Engineer: The target is a KTSC domain-containing protein from Chlamydiales bacterium 38-26, possibly a single domain of it: MENRKSITCGIGFADSEALSFKSDKDTVTVYLQAWNGVILKIEFIDYLCFFNLNTQYISDLCENSTGDLLQKVLDRHYQEIPFDHGYKLYQFIDISDDPVTEIVCKNLLITDVKDYP

The starting minibinder has 63 residues: MSEFVKEQVADFLGGYEYVIVFIEEVEFTFKARDEDGRLIRLSFYATREDDGYDVEYDYEYLD

This is the structural model for those sequences.
Amino acid sequence: MENRKSITCGIGFADSEALSFKSDKDTVTVYLQAWNGVILKIEFIDYLCFFNLNTQYISDLCENSTGDLLQKVLDRHYQEIPFDHGYKLYQFIDISDDPVTEIVCKNLLITDVKDYP
Amino acid sequence: MSEFVKEQVADFLGGYEYVIVFIEEVEFTFKARDEDGRLIRLSFYATREDDGYDVEYDYEYLD
């Protein structure tokens, strides 16, 4: 049973185009162009996992409190998983309803940007 | 150390082997603890080339 929850920020992610998926040791940064041309910067700070097929067309961004990848990552990160660890599985979903980019992180931050760098 | 990285990546990829066959590029990074409890970031990068896949593994201790 999936606990999938679509994330909203006033703009839907349907018909979005991913401009980049980038990571460094602390942060995953995604730039998306929404259907209306607005460029969104999505940041996952202090992530535990970043799985990326680098797909161009995105239909949704979801948050899950459970999942096989989330459990596998927690099992390898912790010797004893804290009861209230706070991590979630974030999924960028393609047109076929498949998760094509997955990030394990506690939160995300979405901001409107004027330029794609 | 590279054998440890390869083993951890292979364990995760066992759940993704169907997807990997059909893609041009995969990036996979995750944070785990090694056998001594030290925090390590493990990375896997694969790209399709004309005659197969070019695969790189990397690791970095974080603490």
């Amino acid at each position: 049973m999936e606990n999938r929850k679509s994330i909203t920020c006033g703009i839907g992610f349907a018909d979005s185009e991913a401009l980049s998926f980038k990571s460094d040791k602390d942060t995953v940064t995604v730039y998306l162009q929404a259907w209306n041309g607005v460029i969104l910067k999505i940041e996952f700070i202090d992530y535990l996992c970043f799985f990326n097929l680098n797909t161009q067309y995105i239909s949704d961004l979801c948050e899950n409190s459970t999942g096989d990848l989330l459990q596998k990552v927690l099992d390898r990160h912790y010797q004893e998983i804290p009861f209230d660890h706070g991590y979630k599985l974030y999924q960028f979903i393609d047109i076929s309803d498949d998760p094509v980019t997955e990030i394990v992180c506690k939160n995300l931050l979405i901001t409107d940007v004027k330029d794609y760098p | 150390m590279s054998e440890f990285v390869k083993e951890q990546v292979a364990d995760f990829l066992g759940g993704y082997e169907y997807v990997i066959v059909f893609i041009e590029e995969v990036e996979f990074t995750f944070k785990a603890r090694d056998e001594d409890g030290r925090l390590i970031r493990l990375s896997f990068y694969a790209t399709r080339e004309d005659d197969g896949y070019d695969v790189e593994y990397d690791y970095e201790y974080l603490d």

Where do they meet?

Analyst: Every structure and outcome here is predicted, and none is measured. The binder's first strand pairs, backbone to backbone, with target strand residues L48, F50 and N52. Its first helix lies against target F51 and the target helix carrying K72 and R76.

Engineer: What do binder mutations F30H, in the first strand, and E60G, in the third, do?

Analyst: Predicted binding is reduced, so the start remains the running best. Binder F30 rests against target C49, while E60 only grazes target K25. The variant cannot be placed reliably; a polar histidine or a strand-loosening glycine could be responsible.

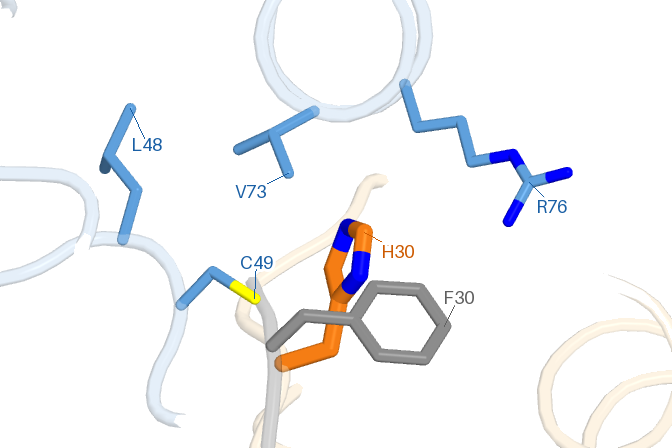
F30H is shown with the old side chain gray, the new one orange, and target L48, C49, V73 and R76 blue. In every panel, a dashed line is a polar contact in that particular model; the description keeps to bonds found in a majority of the models.

Engineer: And E25S with Y59W, in those same strands?

Analyst: This variant is predicted to bind better and becomes the running best. Binder E25 hydrogen-bonds to target N54, which the shorter serine only brushes. Neither aromatic residue at binder position 59 keeps a target contact, so the contacts don't explain the gain.

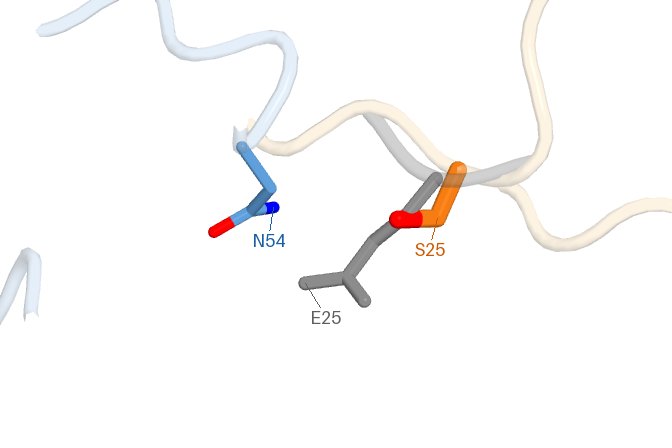
E25S is shown beside target N54.

Engineer: What about K31L and R33K in the first strand?

Analyst: Predicted binding is far weaker, and both are dropped. Binder K31 hydrogen-bonds to the target backbone at K25 and Y47, as R33 does at target H77. Leucine's side chain cannot donate such bonds, and lysine has less reach than arginine. Either may matter, but the variant's placement is uncertain.

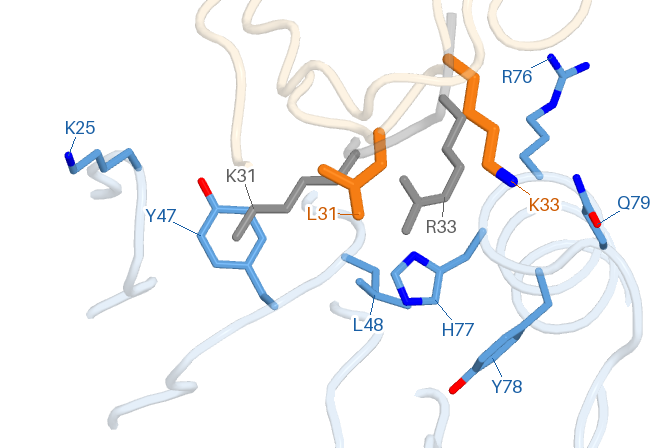
K31L and R33K are shown with target K25, Y47, R76 and H77.

Engineer: How does K31E fare with R41H, in the second strand?

Analyst: It is predicted to bind worse, so the running best stands. Binder E31 keeps its backbone pairing with target L48 and bonds to target H77, but loses the bonds to target K25 and Y47. Binder H41 still touches target K25, without arginine's bonds to target S23 and Y47. Either loss could contribute.

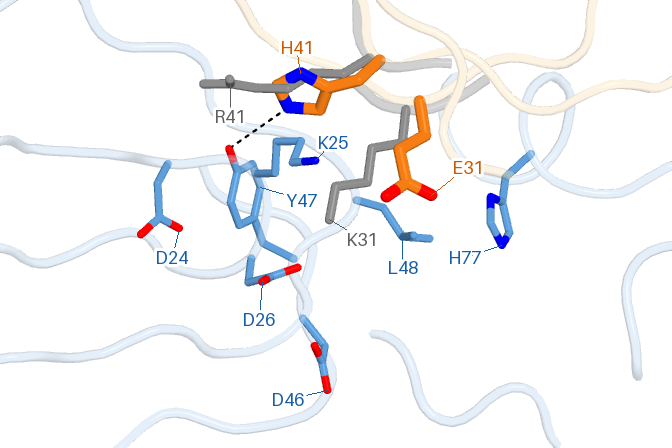
K31E and R41H are shown with target K25, Y47, L48 and H77.

Engineer: And K31E with V26E, both in the first strand?

Analyst: Predicted binding is greatly reduced, and neither is kept. Binder V26 normally sits against target F51 and L53. No dependable arrangement emerges, but a charge on that hydrophobic patch may compound the loss of lysine's hydrogen bonds.

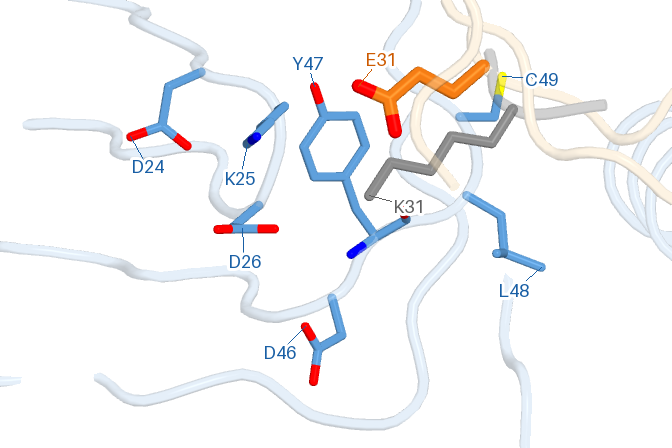
K31E is laid onto the earlier design's pose, near target K25, D26, D46 and Y47.

Engineer: What happens with E27Q in the first strand and L39V in the second?

Analyst: Predicted binding is weaker, so both are set aside. Binder E27 lies against target F50 and pairs with the backbone of target N52, while binder L39 touches target H77. Valine may fall short of that histidine, though without a trustworthy pose the cause stays open.

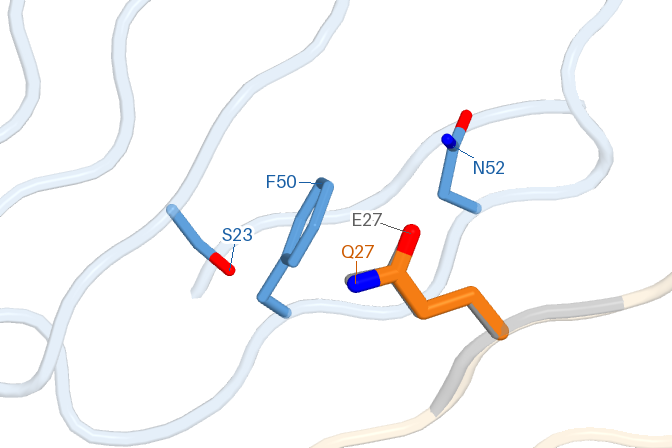
E27Q is shown with target S23, F50 and N52.

Engineer: What about Y16K in the helix, with I23G in the first strand?

Analyst: Predicted binding is improved, and both carry forward. Like tyrosine, binder K16 leans on target F51, but it turns a hydrogen bond with target E102 into a salt bridge. Glycine gives up isoleucine's contact with target L53, and binder D11 gains a salt bridge to target K72. Lysine's hydrocarbon stem and charged tip plausibly suit this spot, although its effect isn't isolated.

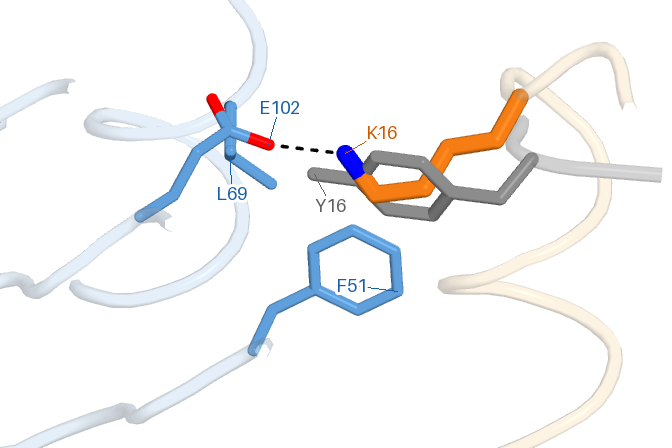
Y16K is shown with target F51, L69 and E102.

Engineer: How do the first-strand mutations E27N and K31E fare?

Analyst: The variant is predicted to bind far worse and is discarded. In the running best, binder E27 hydrogen-bonds to target N52, and binder K31 to the target backbone. The new contacts are uncertain. Every variant replacing K31 fares worse, suggesting that its donor group matters, though each carries another mutation.

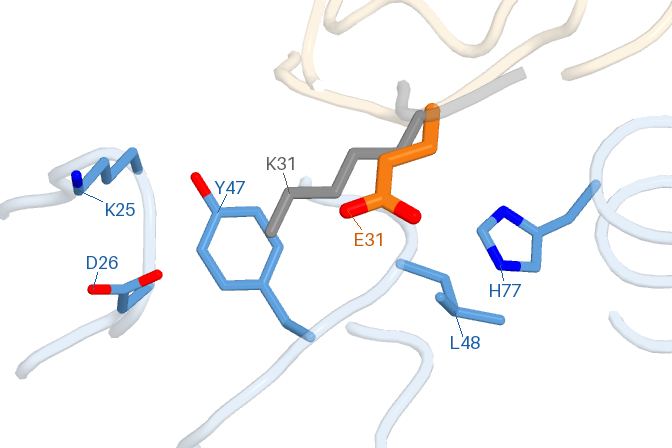
K31E is laid onto the earlier design's pose, beside target K25, Y47, L48 and H77.

Engineer: And D11A in the helix, with L39Y in the second strand?

Analyst: Predicted binding is much weaker, so neither stays. Binder A11 retains a backbone hydrogen bond to target K72 but loses aspartate's salt bridges with target K72 and R76. Binder Y39 touches target H77 as leucine does. Lost charge pairing is a likely cause, though tyrosine's bulk may contribute.

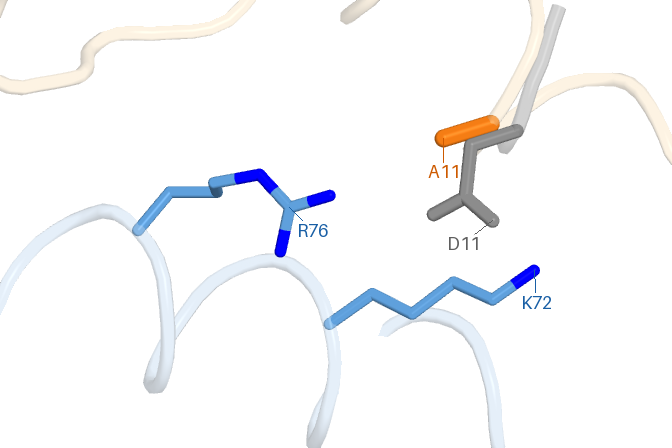
D11A is shown with target K72 and R76.

Engineer: What does Q8E do alone, in the helix?

Analyst: It sharply reduces predicted binding, and glutamine stays. A hydrogen bond to target R76 becomes a salt bridge, which looks attractive. However, binder D11 loses its bridge to target K72, and binder F12 and F30 lose contact with target F51 and V73, respectively. A second acid near D11 may unsettle the surrounding interface.

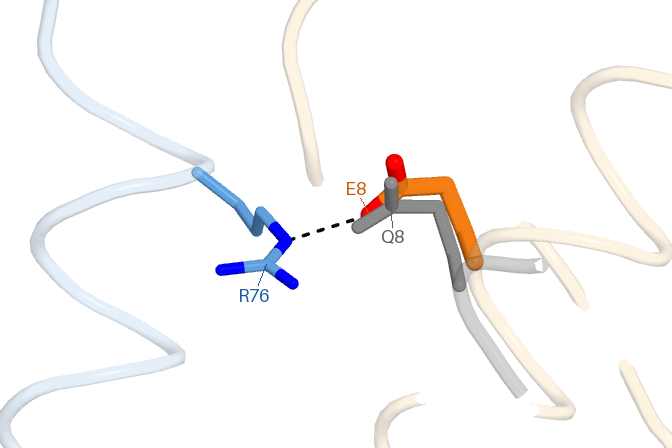
Q8E is shown beside target R76.

Engineer: What about F28M and F30V in the first strand?

Analyst: Predicted binding is stronger, making this the running best. Binder M28 keeps the contact with target F51 but leaves target C49. Binder V30 touches target C49 and V73, where phenylalanine touches V73 and R76. Smaller hydrophobic side chains may let the helix settle differently, since binder G14 gains a backbone bond to target K72 and binder V19 reaches target D98.

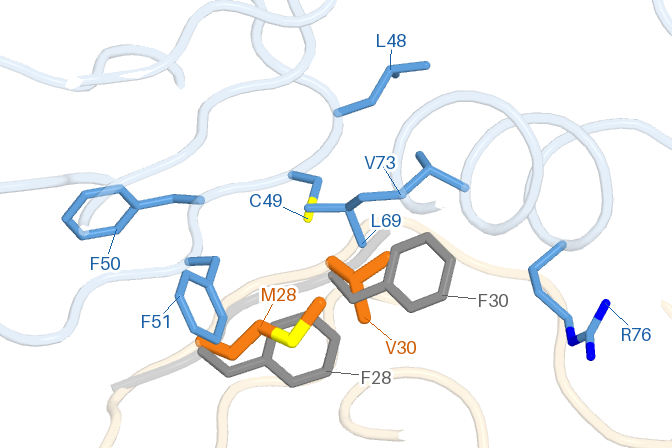
F28M and F30V are shown with target C49, F51, V73 and R76.

Engineer: And V26T in the first strand, with R41M in the second?

Analyst: That pair is predicted to bind much worse and is not kept. Threonine adds a hydroxyl where valine meets target F51 and L53, and methionine replaces an arginine lying against target K25. The variant has no reliable pose, but as with V26E, polarity may suit the hydrophobic patch poorly.

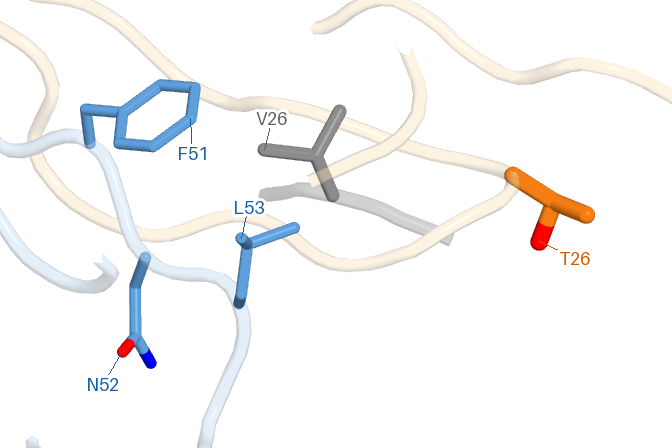
V26T is laid onto the earlier design's pose, with target F51, N52 and L53.

Engineer: How about V19L in the helix and G37S in the second strand?

Analyst: Predicted binding is improved, and both join the running best. Binder L19 meets target L53 and D98, as valine does, and binder S37, like glycine, only skims target Q79. Leucine may fill the space better, but the contacts offer no clear explanation.

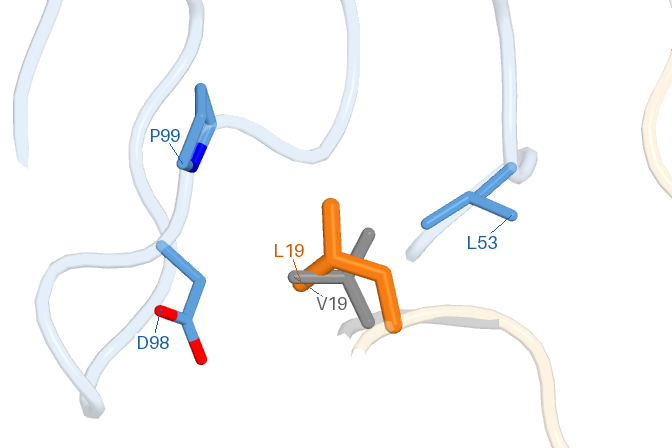
V19L is shown with target L53, D98 and P99.

Engineer: What follows from E27D in the first strand and E60Q in the third?

Analyst: Predicted binding is essentially unchanged, so the running best stays. Binder D27 keeps the backbone pairing with target N52 but loses glutamate's other contacts with target F50 and N52. Binder Q60 loses a faint contact with target K25. The backbone pairing may matter more here than side-chain reach.

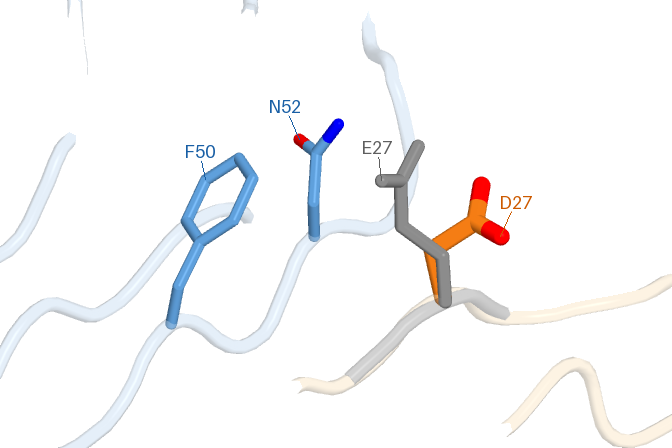
E27D is shown with target F50 and N52.

Engineer: What does L13D do in the helix?

Analyst: Predicted binding is far weaker, so leucine stays. Binder L13 nestles against target F51, whereas aspartate makes no lasting target contact. Binder K16 also loses target F51, and binder L19 loses target D98. A short, charged side chain probably fits poorly beside that aromatic ring and disturbs the helix's seating.

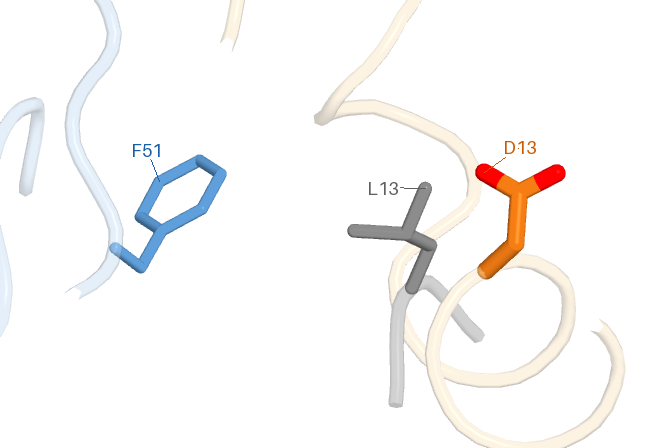
L13D is shown beside target F51.

Engineer: And A32I in the first strand?

Analyst: It is predicted to bind better and is kept. Both side chains touch target R76, but isoleucine offers more surface and favors strands, which may explain the gain. Binder D11 regains its bridge to target K72, binder L19 reaches target F51, and binder F12 trades target V73 and R76 for L69.

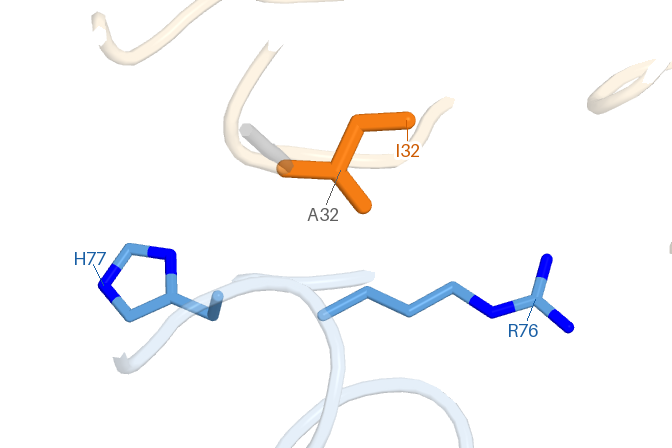
A32I is shown with target R76 and H77.

Engineer: Which design is best overall?

Analyst: The one carrying Y16K, V19L, I23G, E25S, F28M, F30V, A32I, G37S and Y59W. It has a confidently modelled interface and is predicted to bind far better than the start: MSEFVKEQVADFLGGKEYLIVFGESVEMTVKIRDEDSRLIRLSFYATREDDGYDVEYDWEYLD

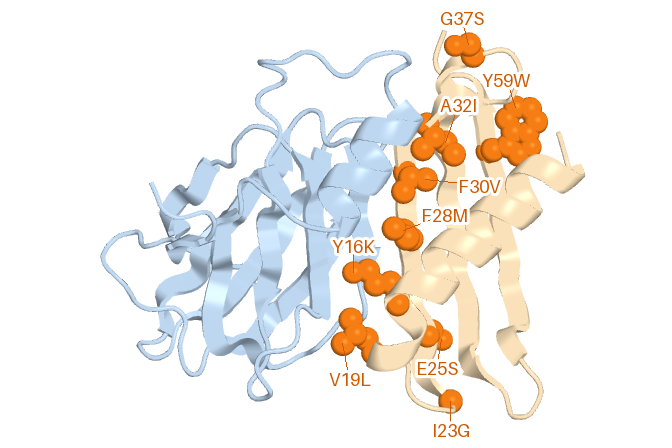
The whole final complex is shown with the target pale blue, the binder pale orange, and side chains that differ from the start as orange spheres.

Engineer: What does this target want from a binder?

Analyst: The predictions favor a strand whose positions 27, 29 and 31 pair with the target backbone. Around target F51 and L53, they favor hydrophobic binder residues L13, L19, V26 and M28, followed along the strand by the branched V30 and I32. They also favor well-placed polar groups: binder D11 by target K72 and R76, binder K16 by target E102, and binder K31 and R33 donating hydrogen bonds to the target backbone.

The clearest predictions, from single mutations, favor isoleucine at binder position 32 and argue against acids at 8 and 13. Less directly, paired mutations argue against making position 26 polar or replacing K31. A new salt bridge is worth having only if the contacts around it hold up.